A minibinder for a YjbQ family protein

The starting design was a 74-residue minibinder that sat against its target, a YjbQ family protein, with one strand paired to the target's first strand and two helices laid across the neighbouring surface.

The target sequence: MRVYVEEFQVATRQREEIVVISDRVEEAVRKSGVKNGIALIYVPHATAIVTANENEPRLREDILNKLRALFPRGAGYRHDEIDNNANAHLANIFLGFHLTMPVVEGELRRGTWQEVMLIEMDGPRRRNVVVVVIGE

The starting binder: GRTYELDERQERILMDALASMARSGDPRVAYYLAMGLLKGTDYDAFEAQVEENLSPEDAKILKELFEVARELNQ

The predicted pose of the binder on its target:
């Protein structure tokens, strides 16, 4: 069994932003030499999300608008007594900060329209992404 | 990136850690699994943190993973 570990950075430029990272994850899978296994995609931050969905501009707007509605800034959160980002922490908890995807025949197995996305909720920031590729 | 070739014991420990991540209700298990495999991780600090903050079952599995990670980075 092989384990390949890579970390890379993503610079976000807005408070809330979607960054597609599929190419970087696929590059890590290719570098790993793993043919069949899994890729764990992990964001080591409490205020950003990783997920996979369609990269369509109107849908990206809908996603960010829904997240703002579900996790509005300054809505009387107790955490905002010490930091002004409780909404981002809640979004992280409810939507998740790690993602596992299959590796099949040396490639990240994903739907035709499925893209790996980092969702910034407390930017601008430099965000780390860890890719762990495990298999044979 | 870094590549590791695991022996049978190390593989079993990694598979146990992945199973812990899959069944755990504590999202920090995924954090310690992923970050524990990075070069330069402060394993003494991680061991203290998992003992303090996670269930005894998850902490035990992750501490075994950290020992594997130490072996791989030697």
């Amino acid at each position: 069994m092989r384990v390949y570990v890579e970390e890379f950075q993503v610079a976000t430029r807005q408070r809330e932003e979607i960054v597609v990272i599929s190419d970087r994850v696929e590059e890590a899978v290719r570098k790993s030499g793993v043919k069949n296994g899994i890729a764990l995609i992990y964001v080591p931050h409490a205020t950003a999300i990783v997920t996979a969905n369609e990269n369509e501009p109107r849908l990206r707007e809908d996603i960010l608008n829904k997240l703002r509605a579900l996790f509005p800034r300054g809505a009387g959160y107790r955490h905002d007594e010490i930091d002004n980002n409780a909404n981002a922490h809640l979004a992280n908890i409810f939507l998740g900060f790690h993602l596992t995807m299959p590796v099949v025949e040396g490639e990240l197995r994903r739907g035709t329209w499925q893209e790996v996305m980092l969702i910034e909720m407390d930017g601008p920031r430099r965000r780390n992404v860890v890719v762990v590729v495990i298999g044979e | 990136g870094r590549t590791y070739e695991l022996d049978e014991r190390q593989e079993r420990i990694l598979m146990d850690a992945l199973a812990s991540m899959a069944r755990s209700g504590d999202p920090r298990v995924a954090y310690y699994l992923a970050m524990g495999l990075l070069k330069g991780t402060d394993y003494d600090a991680f061991e203290a943190q998992v003992e303090e903050n996670l269930s005894p079952e998850d902490a035990k599995i992750l501490k075994e993973l950290f020992e594997v990670a130490r072996e791989l980075n030697q």

All the structures and binding effects here were estimated by computation and would still need confirming in the laboratory.

Along the paired strands, binder Arg2, Tyr4 and Leu6 made backbone hydrogen bonds with target Val5, Val3 and Met1, and binder Glu5 formed a salt bridge with target Arg2. The binder's first helix set Leu14, Met15, Leu18 and Met21 against a largely hydrophobic patch of target Met1, Ile38, Leu40, His98 and Ile134. Its second helix ran from target Phe97 and His98, past Tyr42 and Pro44, to Val132. Each mutant was compared with its parent, the best design up to that point.

The first mutant combined Ala30→Tyr with Tyr31→Phe, and predicted binding was essentially unchanged. In the second helix, Ala30 had touched target His98. The larger tyrosine also reached target Leu40 and Tyr42 and hydrogen-bonded to the backbone of Ile41 and Leu99, while Phe31 kept the old contact with target Tyr42. The extra contacts brought no net benefit, and neither change was kept.

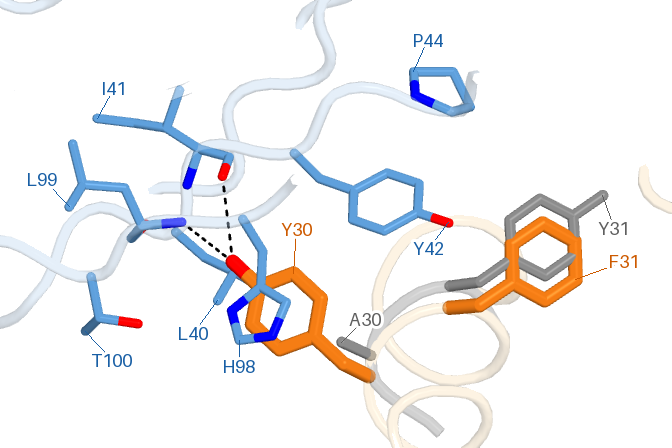
Ala30→Tyr and Tyr31→Phe near target Leu40, Tyr42 and His98, with old side chains gray, new ones orange and target residues blue. Dashes in these pictures mark polar contacts in a single prediction; the text follows the consensus of the predictions, so the two can differ.

Gly1→Tyr was predicted to weaken binding. The glycine at the binder's tip had only grazed target Tyr4, Val5 and Glu6. The mutant could not be placed reliably on the target, so there were no new contacts to explain the loss. Glycine stayed.

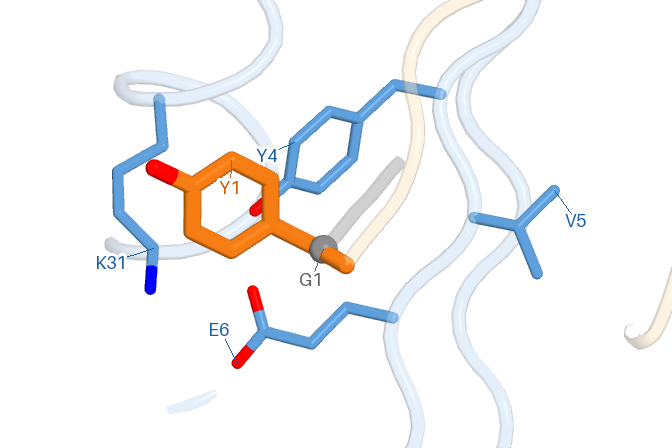
Gly1→Tyr beside target Tyr4, Val5 and Glu6.

With Glu5→Leu, predicted binding stayed about level. Leucine, being uncharged, could not make this strand position's salt bridge with target Arg2. That hinted that the bridge was dispensable, but the mutant's placement was too uncertain to settle the point, and the parent was retained.

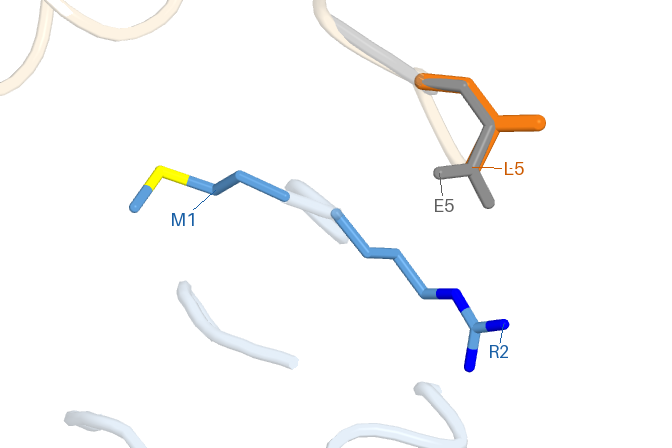
Glu5→Leu beside target Met1 and Arg2.

A mutant pairing Pro27→Gly with Tyr31→Phe performed much like the parent in silico. Pro27, in the second helix, had rested against target Phe97, which glycine, with no side chain, hardly reached. Phe31 again lay against target Tyr42. Losing the proline ring and the tyrosine hydroxyl together seemed tolerable, but the pair was not carried forward.

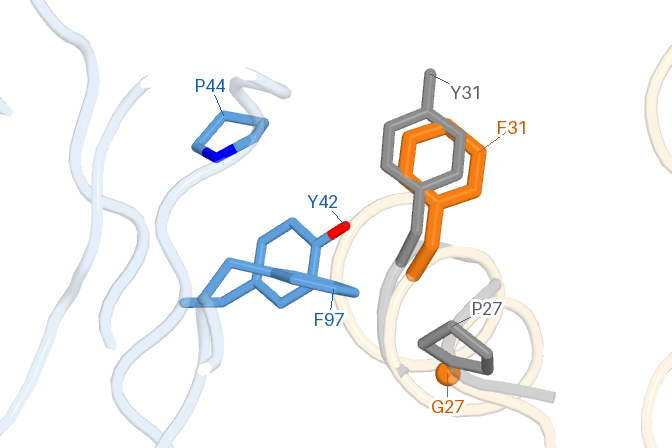
Pro27→Gly and Tyr31→Phe with target Tyr42, Pro44 and Phe97.

Next came Tyr31→Lys, and predicted binding was greatly improved. Lysine lay against target Tyr42 just as tyrosine had, and elsewhere binder Glu5 added close contact with target Arg2. A lysine can stretch its hydrocarbon stem along an aromatic ring and offer its positive charge to the ring's face. That may have suited Tyr42 better than either tyrosine or phenylalanine did, although the contacts alone did not establish it. This mutant became the parent.

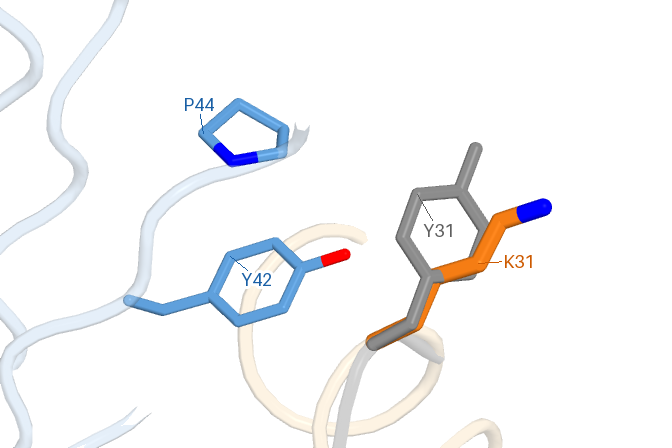
Tyr31→Lys beside target Tyr42 and Pro44.

Tyr4→Phe together with Leu62→Met outperformed that parent in silico. On the binder's strand, Phe4 preserved both the backbone hydrogen bond and the side-chain contact with target Val3. Position 62, in the fourth helix, had no lasting contact with the target before or after. Binder Leu37 picked up target Val5 and recovered the contact with Val132 seen at the start. A less polar ring may have suited the valine next to it, but neither change was tested alone. Both were carried forward.

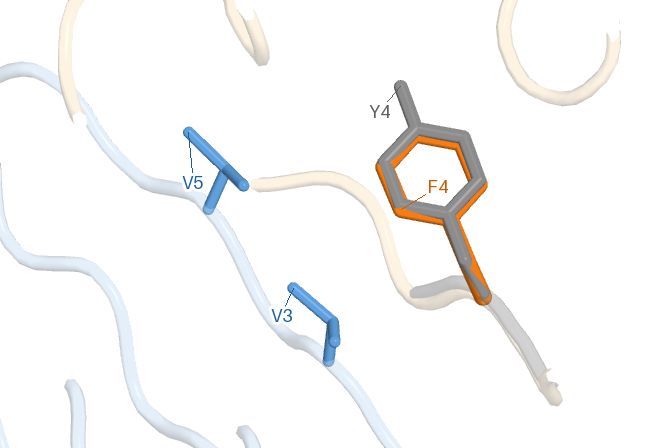
Tyr4→Phe beside target Val3 and Val5.

The mutant with Arg2→Lys and Phe4→Tyr was less likely to bind, by the model. Binder Arg2 had made a backbone hydrogen bond with target Val5, whereas lysine merely brushed that strand. The restored tyrosine held the same contacts with target Val3. Binder Thr3 gained a hydrogen bond to the backbone of target Ser32, and binder Leu6 settled against target Met1, but these did not compensate. The end of the strand pairing may have loosened, though the returning hydroxyl could also have contributed. Both changes were dropped.

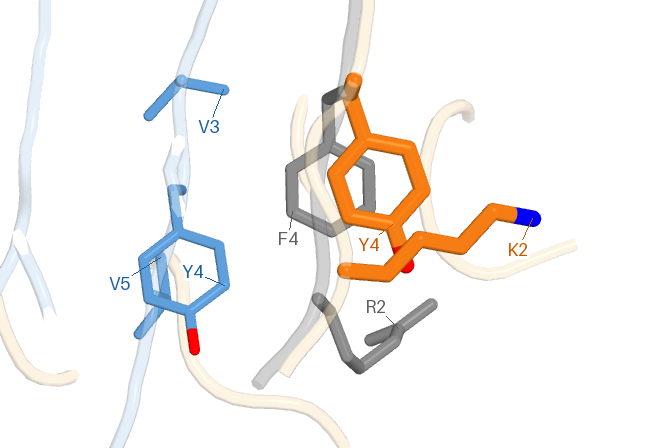
Arg2→Lys and Phe4→Tyr along target Val3, Tyr4 and Val5.

Phe46→Leu and Leu65→Tyr, made together, were predicted to strengthen binding. These positions lay in the third and fourth helices, and neither the old nor the new residues steadily touched the target. Binder Met35 actually lost contact with target Pro44, as did binder Leu38 with target Val5 and Glu7. The contacts therefore did not explain the gain, which might have come from how the binder's own helices fitted together. Both changes entered the parent.

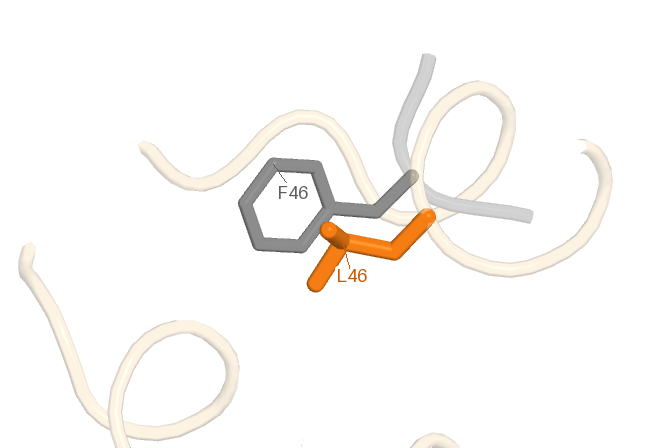
Phe46→Leu, with no target residue near enough to be drawn.

Ala17→Val sharply reduced predicted binding. The alanine sat in the first helix without any sustained target contact, and the mutant had no dependable bound arrangement. Valine is bulkier and branches close to the backbone, which helices tolerate less well, so it may have disturbed the helix that carried binder Leu14, Leu18 and Met21. Alanine was kept.

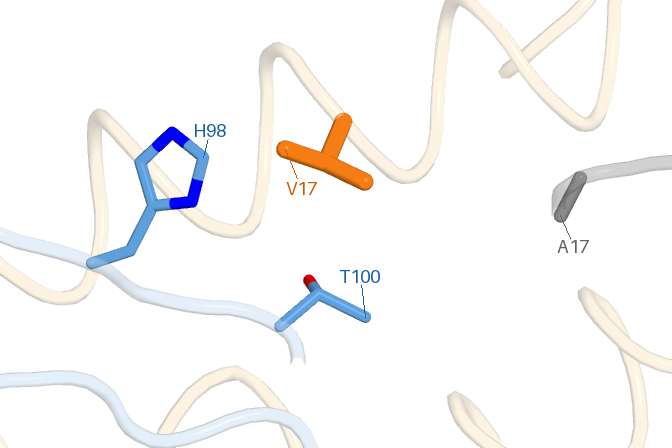
Ala17→Val, with the mutant laid onto the parent's pose, near target His98 and Thr100.

The combination of Leu6→Met and Leu33→Val underperformed by a wide margin in silico. Met6 touched target Met1 and Val3 but lacked the backbone hydrogen bond that leucine had made with Met1. In the second helix, Leu33 had lightly touched target Leu40 and Ile134, and the shorter valine skimmed only Leu40. Binder Leu14 also came away from target Ile134. Either the strand or the helices could have accounted for the loss, and neither change was adopted.

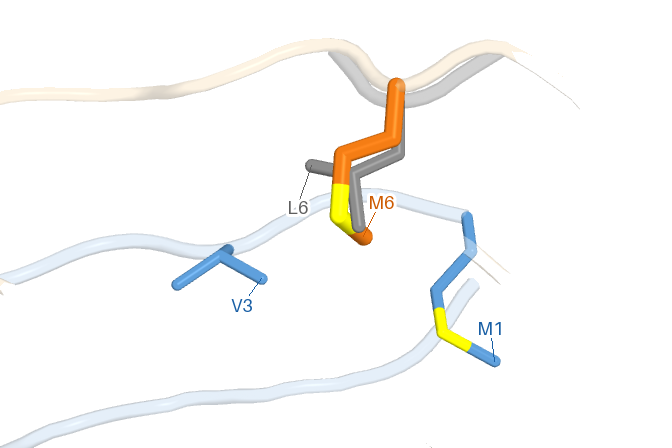
Leu6→Met beside target Met1 and Val3.

Gly1→Ile left the design far less likely to bind, by the model. Isoleucine pressed against target Tyr4 and Glu6, where glycine had made only glancing contact, so the added contact did not help. Since tyrosine had also fared worse here, the tip of the binder probably benefited from glycine's small size or flexibility. The parent stood.

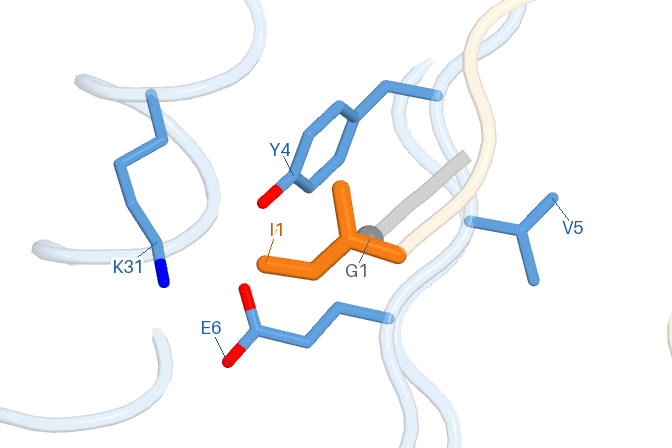
Gly1→Ile beside target Tyr4, Val5 and Glu6.

Leu33→Tyr was predicted to weaken binding severely. Tyrosine made firmer contact with target Ile134 than leucine had, but the light touch on target Leu40 disappeared and binder Leu14 lost its own contact with Ile134. The same Leu14 contact had gone in the mutant containing Val33. Leucine at 33 may have been the size needed to let the first helix seat itself, and it was retained.

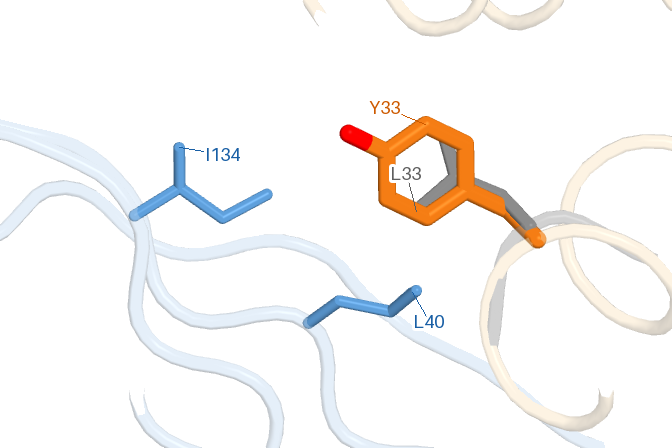
Leu33→Tyr near target Leu40 and Ile134.

With Met35→Glu, predicted binding was improved. The methionine, in the second helix, had leaned on target Tyr42. Glutamate maintained that contact and added a hydrogen bond to the same residue. A carboxylate is a good acceptor for a tyrosine hydroxyl, which plausibly explained the gain, and binder Lys31, one helical turn away, may have helped balance the charge. This mutant took over as parent.

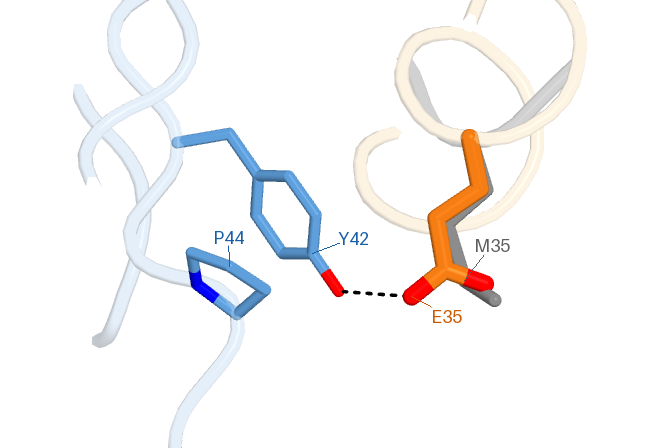
Met35→Glu beside target Tyr42 and Pro44.

Arg2→Lys combined with Glu35→Met greatly reduced predicted binding. Neither new residue held a stable contact with the target, so the backbone hydrogen bond to target Val5 was gone, along with both interactions between position 35 and target Tyr42. Lys2 had now lacked that strand bond in both mutants containing it, and Met35 undid a change that had helped on its own. Their shares of the loss could not be separated, and the parent kept Arg2 and Glu35.

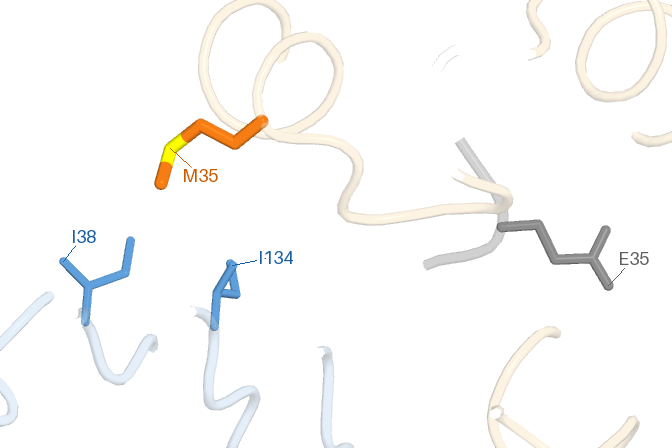
Glu35→Met, with the parent binder laid onto the mutant's pose, near target Ile38 and Ile134.

Phe66→Leu left predicted binding about where it was. Neither residue at this fourth-helix position engaged the target consistently, and the exchange of one hydrophobic side chain for another appeared to be tolerated. Phenylalanine remained.

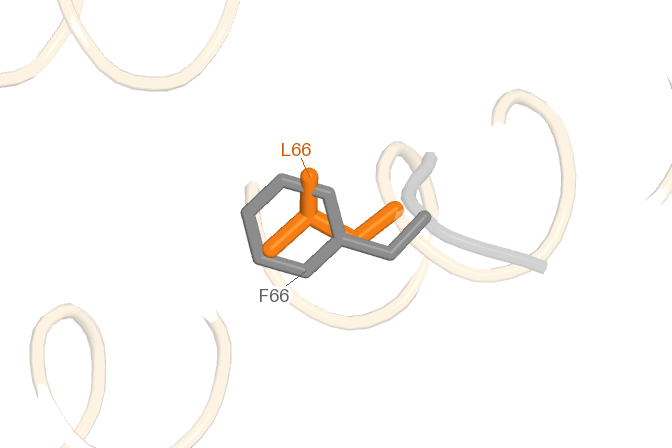
Phe66→Leu, with no target residue close enough to show.

The Asp58→Asn mutant was about as likely to bind as the parent, by the model. The change removed a negative charge from the fourth helix while preserving the side chain's shape, at a position with no persistent target contact in either form. It was not taken up.

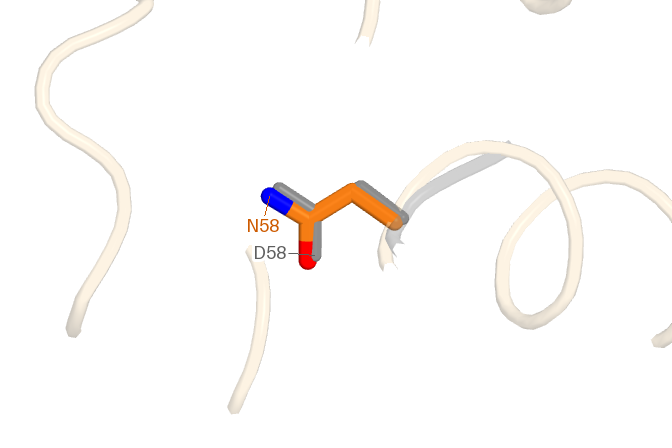
Asp58→Asn, with no target residue within drawing range.

The best design overall was thus the one produced by Met35→Glu, which also carried Tyr4→Phe, Tyr31→Lys, Phe46→Leu, Leu62→Met and Leu65→Tyr. It far outperformed the starting design in silico, and its interface was predicted with confidence.

Its sequence: GRTFELDERQERILMDALASMARSGDPRVAKYLAEGLLKGTDYDALEAQVEENLSPEDAKIMKEYFEVARELNQ

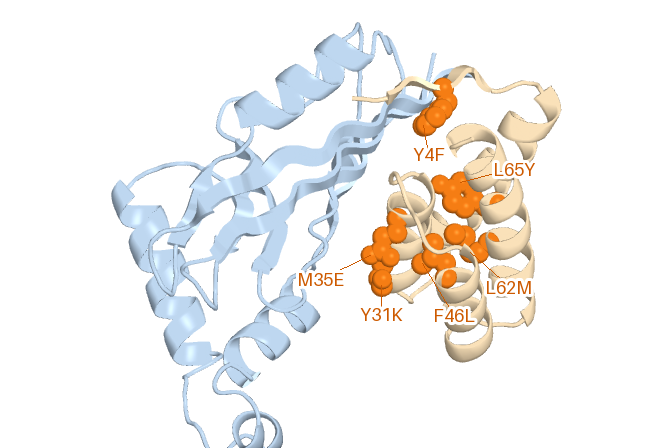
The whole final complex, with the target pale blue, the binder pale orange and the side chains that differ from the start as orange spheres.

What the predictions favored for this target began with an intact strand pairing: binder Arg2, Phe4 and Leu6 bonded to the backbone of target Val5, Val3 and Met1, preceded by a small, flexible Gly1. Beside it, hydrophobic side chains at binder positions 14, 15, 18, 21, 37 and 38 covered target Met1, Val5, Leu40, Val130, Val132 and Ile134, though these positions were never varied. The clearest preference was around target Tyr42, where lysine at 31 and a hydrogen-bonding glutamate at 35 each improved predicted binding as a single change. Away from the interface, Met62, Leu46 and Tyr65 were supported only as members of paired changes.

The predictions argued against bulky residues at binder position 1, valine in place of Ala17 and tyrosine in place of Leu33. They also disfavored the combinations containing Lys2, or Met6 with Val33. A new contact was generally a poor trade when it came with the loss of a backbone hydrogen bond in the strand, or of the contact between binder Leu14 and target Ile134.